Biochemist: The target is a pyocin knob domain-containing protein from Sellimonas.

Target sequence: MYGGTEIPKNSDMNSYNKFGNYYCPTNSAALTLKNAPFTEAFTMTVEAAAGIPDKYQGQIYRRLGDGAIAYRYYSNDGSRWLDYVYFVGKSSLTN

Starting binder: HNYSSASNARLTLDRLERMREQLRREPLSPAQRRQARRLARALRRARRRFERGASPAAVRQIYRVGDAYRAFFVRVVP

Computed backbone of the complex, before any changes:
């Protein structure tokens, strides 16, 4: 059993605003998702961005294949998700 | 002030292109292959319109094509 909740196929990631750990286990399932930052399998955590429960929720994604990270926060006025910010890691970031 | 953004439409287009590529490798029936070709043409039209200007209408067209693509993809890719 995974330590989180499976995201059903064809889900909308804009609906995931409750604290918790979630996962999308396959690339095919990831492709079906609306408003997701990746087309590949990932884990995702919803957390409070400012330490205030149930407000300023953030979504933090980690792609399973290479550990790329995407995150976004819900807007301060409570009306929408902000755009994703992406981080693609390398084993050596100096060079 | 709800943000219906060109950036989200761009993400949708990128996903649909990945679906198109995967569907090319699937063992589709002749009828399914015809449907896949119809969806690919609709995707090209929606992309071209969006690239000429990310108007609300162009964005809505991308979402309509996306709904049809996802419905088809879920049926033929287990």
């Amino acid at each position: 059993m995974y330590g989180g909740t499976e995201i059903p196929k064809n889900s909308d990631m804009n609906s995931y605003n409750k604290f918790g750990n979630y996962y999308c286990p396959t690339n095919s399932a990831a492709l079906t998702l609306k408003n997701a930052p990746f087309t590949e399998a990932f884990t995702m955590t919803v957390e409070a961005a400012a330490g205030i429960p149930d407000k300023y929720q953030g979504q933090i994604y980690r792609r399973l294949g290479d550990g790329a990270i995407a995150y976004r926060y819900y807007s301060n006025d409570g009306s929408r998700w902000l755009d994703y910010v992406y981080f693609v890691g390398k084993s050596s970031l100096t060079n | 002030h709800n943000y219906s953004s060109a950036s989200n439409a761009r993400l949708t287009l990128d996903r649909l292109e990945r679906m198109r590529e995967q569907l090319r490798r699937e063992p589709l029936s002749p009828a399914q292959r015809r449907q896949a070709r119809r969806l690919a043409r609709a995707l090209r039209r929606a992309r071209r319109r969006f690239e000429r200007g990310a108007s609300p209408a162009a964005v809505r067209q991308i979402y309509r094509v996306g709904d049809a693509y996802r419905a088809f993809f879920v049926r033929v890719v287990p």

Structural biologist: Every structure here is modeled, and every verdict on binding is a prediction from the modeled interface, not a measurement.

Biochemist: What does R15M do in the binder's first helix?

Structural biologist: It is disfavored by the calculation. Methionine keeps a long side chain but gives up arginine's charge and hydrogen-bond donors. Neither the starting design nor this variant docks convincingly, so no particular contact can be blamed.

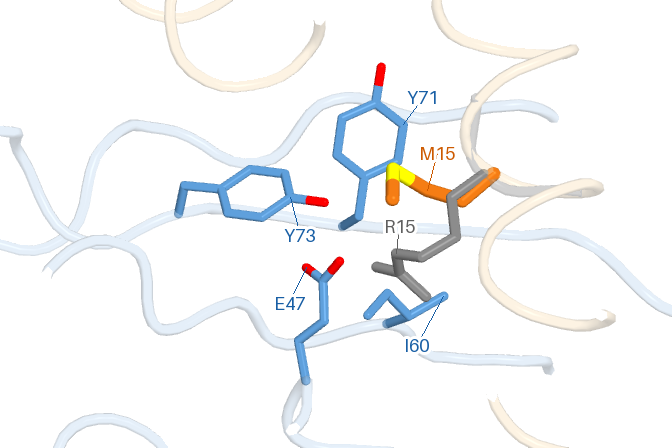
R15M with the old binder laid onto the new pose, showing the old side chain in gray, the new one in orange, and target Glu47, Ile60, Tyr71 and Tyr73 in blue. The close-ups each come from a single predicted structure, whose polar contacts are dashed; the description keeps to bonds found in a majority of the models.

Biochemist: And R15I, a branched hydrophobic residue at the same position?

Structural biologist: Predicted binding is reduced relative to the starting design, which remains the incumbent. Isoleucine is shorter and stiffer than arginine, but the binder's placement is still too uncertain for a structural explanation.

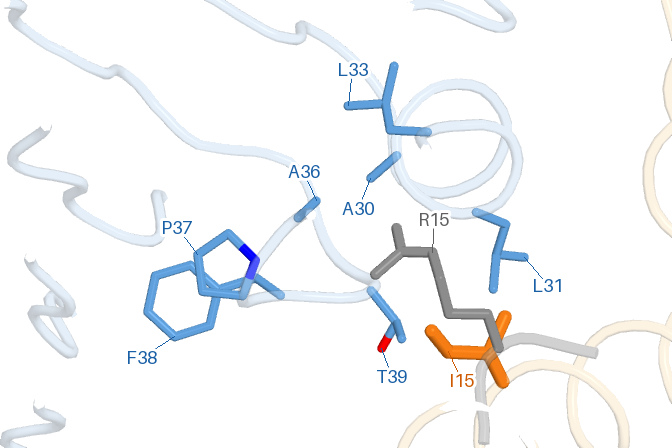
R15I with target Ala30, Leu31, Leu33 and Ala36 through Thr39.

Biochemist: How about D67N, in the third helix?

Structural biologist: That is predicted to weaken binding. It removes a negative charge while keeping nearly the same shape. With no trustworthy docking before or after, the reason stays open.

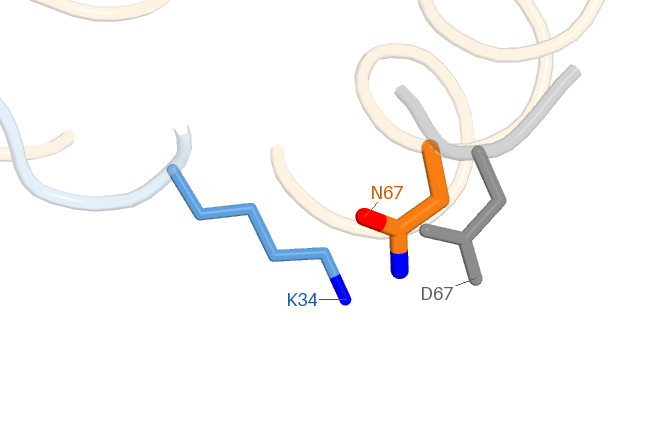
D67N with target Lys34.

Biochemist: What about a polar replacement in the first helix, R15N?

Structural biologist: The calculation disfavors it, and the pose remains unresolved. Methionine, isoleucine and asparagine all fall short of Arg15, which suggests that its combination of reach, charge and hydrogen bonding matters.

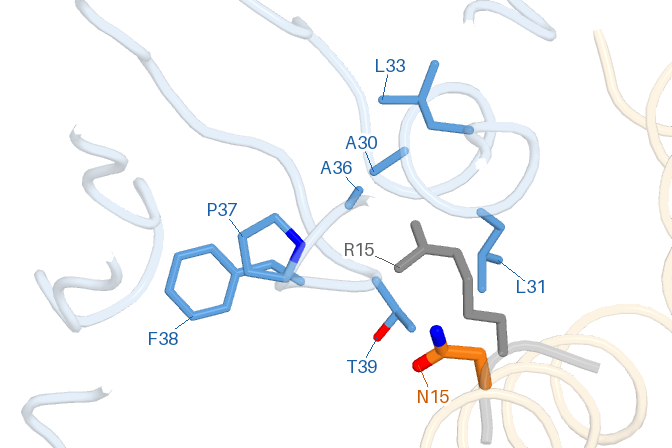
R15N with target Ala30, Leu31, Leu33 and Ala36 through Thr39.

Biochemist: What happens with Y3E, in the loop at the binder's N terminus?

Structural biologist: Predicted binding is essentially unchanged. The acid that replaces the aromatic ring finds no lasting partner on the target, and the starting design stays the incumbent.

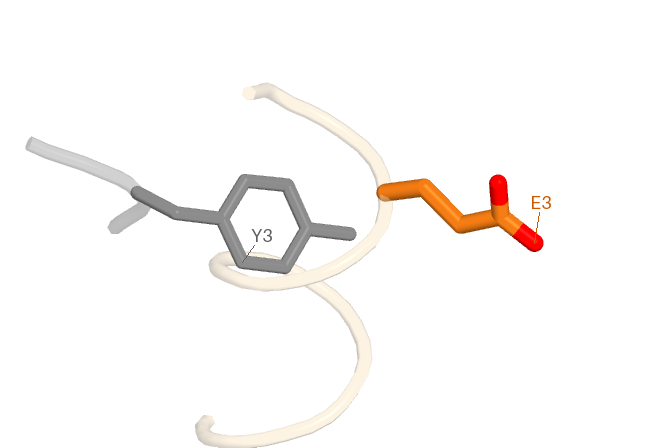
Y3E with the old binder laid onto the new pose and no target residue near enough to draw.

Biochemist: And the same exchange in the third helix, Y63E?

Structural biologist: This one is favored by the calculation and becomes the incumbent. The binder now has a pose that can be interpreted, yet Glu63 makes no consistent contact with the target. An extra acid might suit so arginine-rich a binder, but the contacts don't explain the gain.

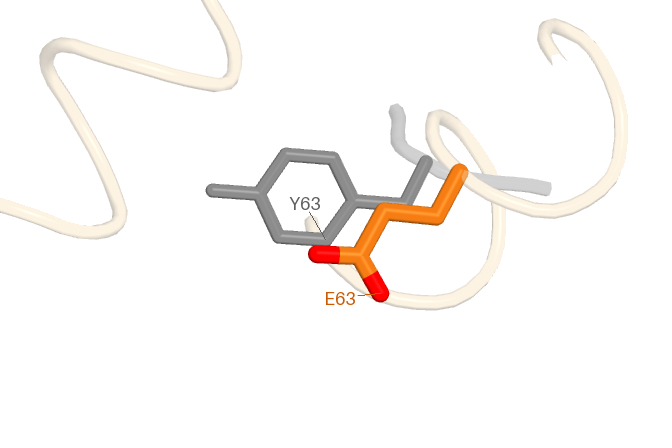
Y63E, with no target residue close enough to show.

Biochemist: With Glu63 in place, what does N8E do in the first helix?

Structural biologist: It leaves predicted binding about where it was, so it isn't kept. Binder Asn8 only grazes target Asn35, while the glutamate lies near target Asp83. Neighboring acids tend to repel, although no clear penalty emerges here.

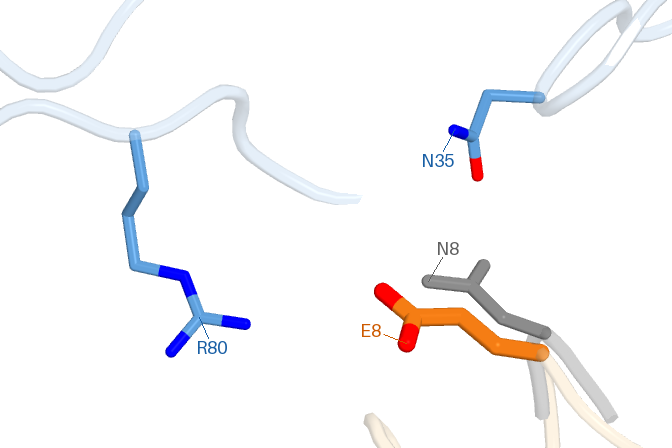
N8E with target Asn35 and Arg80.

Biochemist: How does V74Q fare, toward the end of the third helix?

Structural biologist: It is predicted to weaken binding. Binder Val74 rests against target Lys9 and Thr32, and with glutamine the model no longer settles on a reliable pose. A longer, more flexible side chain probably fits poorly where a compact one sits.

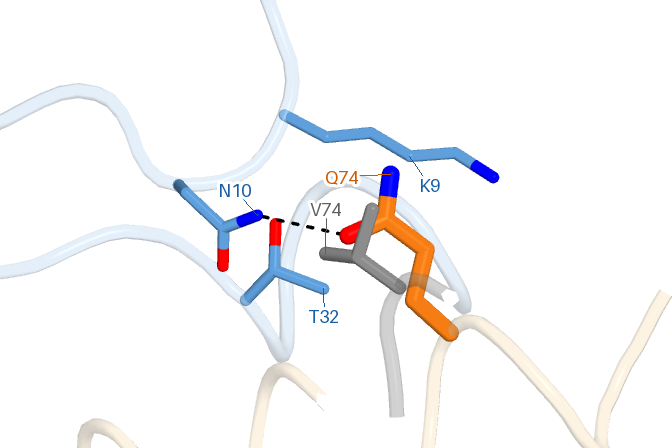
V74Q with target Lys9, Asn10 and Thr32.

Biochemist: Back at the N terminus, what about Y3H?

Structural biologist: The calculation shows no real preference. Neither tyrosine nor histidine holds on to the target. Elsewhere, binder Arg70 loses its hydrogen bond and packing with target Asn10, apparently at little cost.

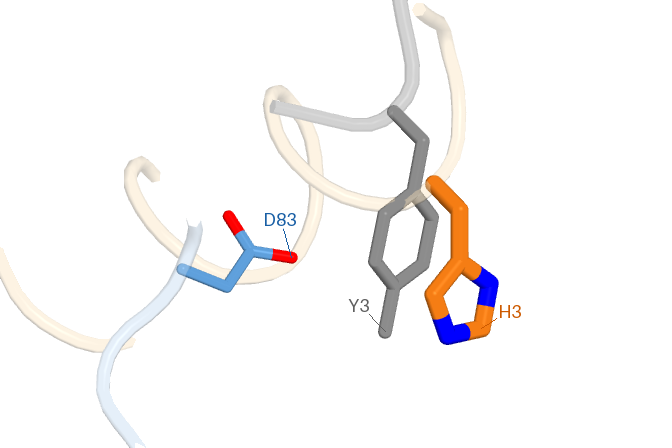
Y3H with target Asp83.

Biochemist: And a positive charge there, Y3K?

Structural biologist: Predicted binding is again about the same, and the Y63E design remains the incumbent. Lysine makes no stable contact either. Binder Arg70 again lets go of target Asn10, while the backbone of binder Pro78 gains a hydrogen bond to target Lys9. Position 3 seems indifferent to these chemistries, as one might expect of a loose tail.

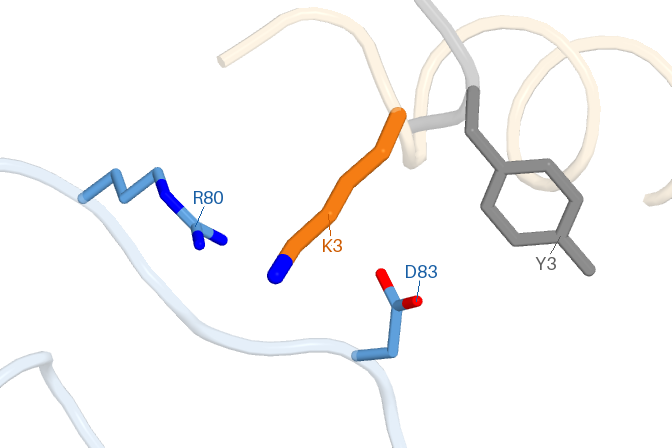
Y3K with target Arg80 and Asp83.

Biochemist: What does S4E do, one residue along?

Structural biologist: It makes little difference to predicted binding and is not carried forward. Serine has no regular partner, whereas glutamate forms a salt bridge with target Arg80. It also comes close to target Asp83, so attraction and repulsion may cancel.

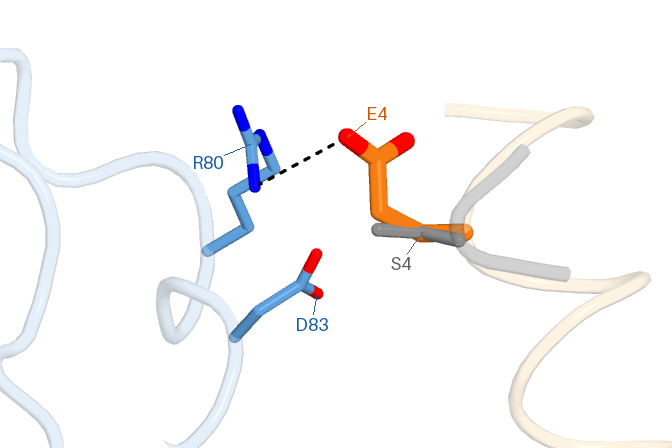
S4E with target Arg80 and Asp83.

Biochemist: And P78E, at the binder's C terminus?

Structural biologist: Predicted binding is reduced. Proline only brushes target Lys9 and Ser28, yet with glutamate the docking becomes uncertain. Proline's rigidity may help, but such light contacts don't account for the result. A nearby lysine evidently doesn't guarantee a welcome for an acid.

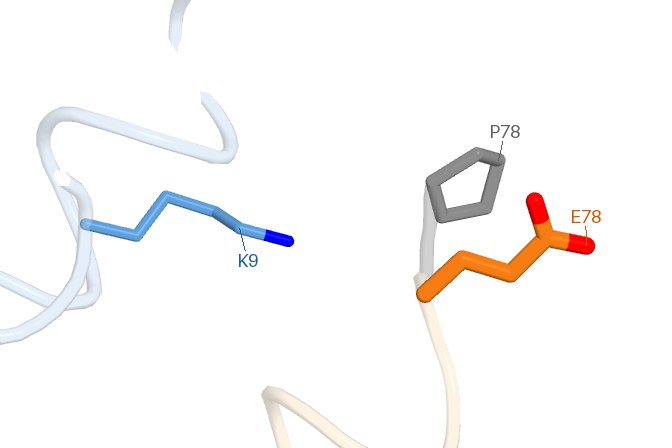
P78E with target Lys9.

Biochemist: What comes of D14W, in the first helix?

Structural biologist: It is strongly favored by the calculation and joins Y63E in the incumbent. Aspartate has no sustained contact, while tryptophan lies against Thr39 in a target loop. Its broad ring can cover surface that a short, charged side chain cannot, which may be the source of the gain.

The rest of the helix adjusts too. Binder Ser7 gains a hydrogen bond to target Asp83, binder Leu11 packs against target Tyr84, and binder Gln22 meets target Leu31. Meanwhile, binder Arg15 and Arg18 give up contacts with target Thr39, and Arg18 also leaves Leu31. The benefit may therefore involve the seating of the whole helix.

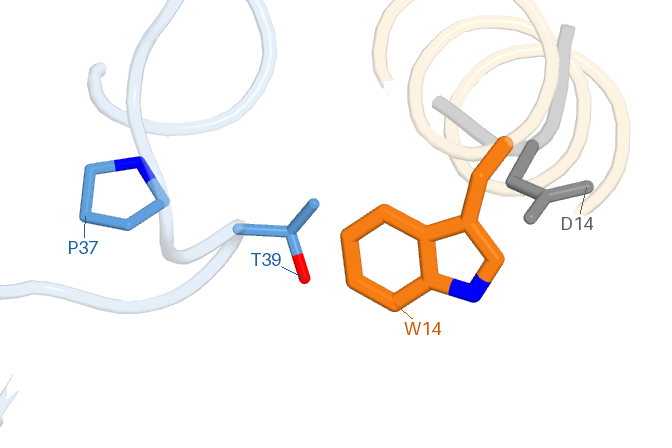
D14W with target Pro37 and Thr39.

Biochemist: What about I62V, in the third helix?

Structural biologist: It is predicted to strengthen binding, so the incumbent now carries Val62 as well. Neither isoleucine nor valine is in steady contact with the target. Trimming one carbon could alter how the binder's own helices fit together, but the interface offers no direct explanation.

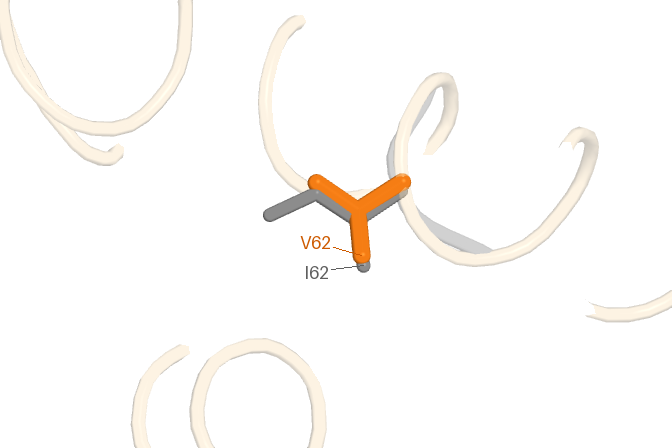
I62V, with no target residue within drawing distance.

Biochemist: How does L11R turn out, in the first helix?

Structural biologist: Predicted binding is sharply reduced. Binder Leu11 nestles against Asn35 and Tyr84, both in target loops, and arginine keeps only Tyr84. Binder Arg15 and Arg18 return to target Thr39, while a salt bridge that the incumbent makes between binder Glu63 and target Lys34 disappears. A long, charged side chain seems a poor substitute for leucine's nonpolar bulk.

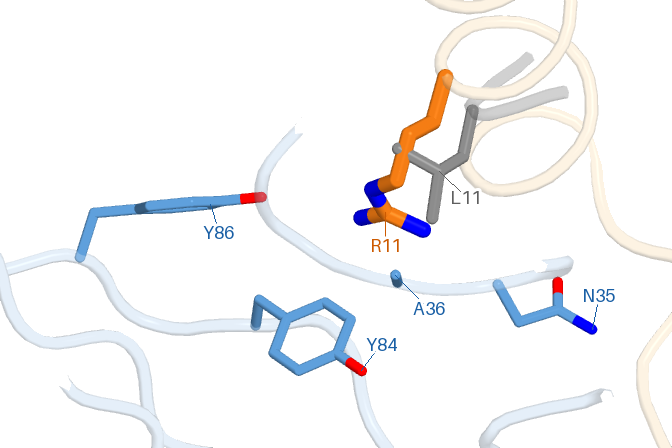
L11R with target Asn35, Ala36, Tyr84 and Tyr86.

Biochemist: And something smaller there, L11T?

Structural biologist: The calculation strongly disfavors it, so Leu11 stays. Threonine keeps hold of neither Asn35 nor Tyr84. Packing is also lost between binder Ser4 and target Arg80, binder Arg15 and target Ala36, and binder Gln22 and target Leu31. Binder Arg15 and Arg18 shift back to Thr39, and Arg18 regains Leu31, without making up the difference. Together, the two variants suggest that this spot needs a hydrophobic side chain big enough to span both loops.

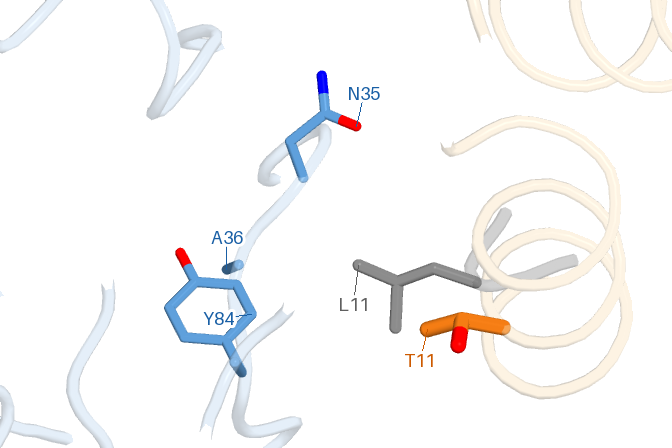
L11T with target Asn35, Ala36 and Tyr84.

Biochemist: What does V74T do in the third helix?

Structural biologist: Predicted binding barely moves, and the incumbent keeps valine. Val74 now sits against target Asn10 and Thr32. Threonine trades that packing for a hydrogen bond to Asn10, and the salt bridge from binder Glu63 to target Lys34 drops out. Since threonine has nearly valine's shape and is tolerated where glutamine is not, compactness may matter more than polarity.

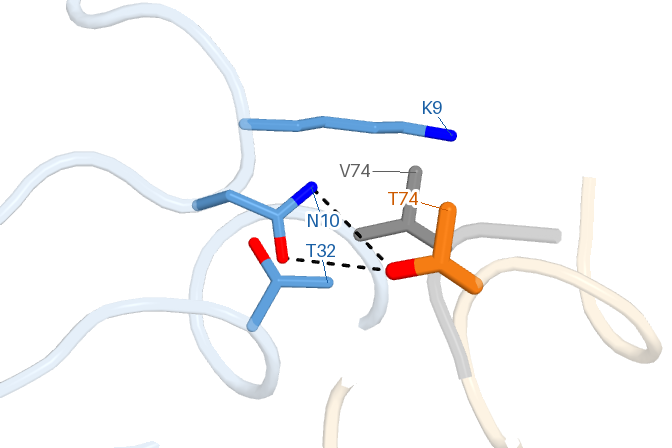
V74T with target Lys9, Asn10 and Thr32.

Biochemist: What about N8E again, now alongside Trp14 and Val62?

Structural biologist: This time predicted binding is improved, and the variant becomes the incumbent. Asparagine only skims target Asn14 and Asn35, whereas glutamate hydrogen-bonds to Asn14, in a target helix. Binder Ser4 loses its packing against target Arg80. Earlier, the same glutamate lay near target Asp83 and brought no gain, so the intervening mutations may have positioned it to reach a better partner.

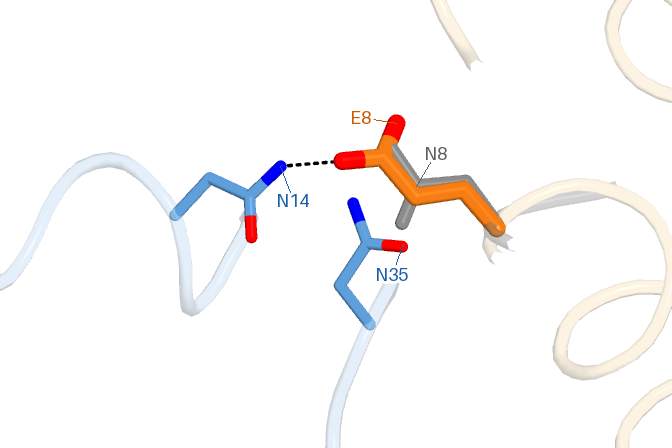
N8E with target Asn14 and Asn35.

Biochemist: Which design comes out best overall?

Structural biologist: The one combining N8E, D14W, I62V and Y63E. Its predicted binding is far better than that of the starting design, and its interface is modeled with confidence.

Final binder: HNYSSASEARLTLWRLERMREQLRREPLSPAQRRQARRLARALRRARRRFERGASPAAVRQVERVGDAYRAFFVRVVP

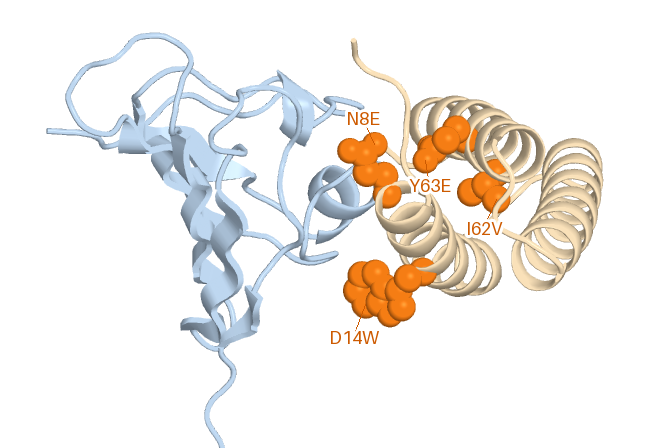
The final complex, with the target in pale blue, the binder in pale orange, and side chains that differ from the start as orange spheres.

Biochemist: So what does this target want from a binder?

Structural biologist: The predictions favor an interface carried by the binder's first and third helices. On the first, they favor a hydrophobic residue of leucine's size at 11, against target Asn35 and Tyr84, and a large aromatic at 14, over target Thr39. Once that helix is seated, glutamate at 8 can accept a hydrogen bond from target Asn14.

Arginine is preferred at 15. In the final model it hydrogen-bonds to the backbone of target Ala30, Leu33, Ala36 and Phe38, which plausibly explains why the replacements fall short. Farther along, binder Arg18 lies against target Thr39, and binder Met19 and Gln22 cover target Leu31.

On the third helix, the favored residues are glutamate at 63, which ends up paired with target Lys34, and a compact valine or threonine at 74, beside target Asn10. Valine is preferred at 62 for reasons the contacts don't reveal. Binder Phe73 packs against target Leu31 and Thr32, and binder Arg70 against target Thr32 and Lys34 despite sharing the lysine's charge, though no variant tests either position.

The predictions argue against arginine or threonine at 11, replacing Arg15, asparagine at 67, glutamine at 74 and glutamate at 78. They offer little reward for the mutations at 3 and 4, or for placing an acid beside target Asp83.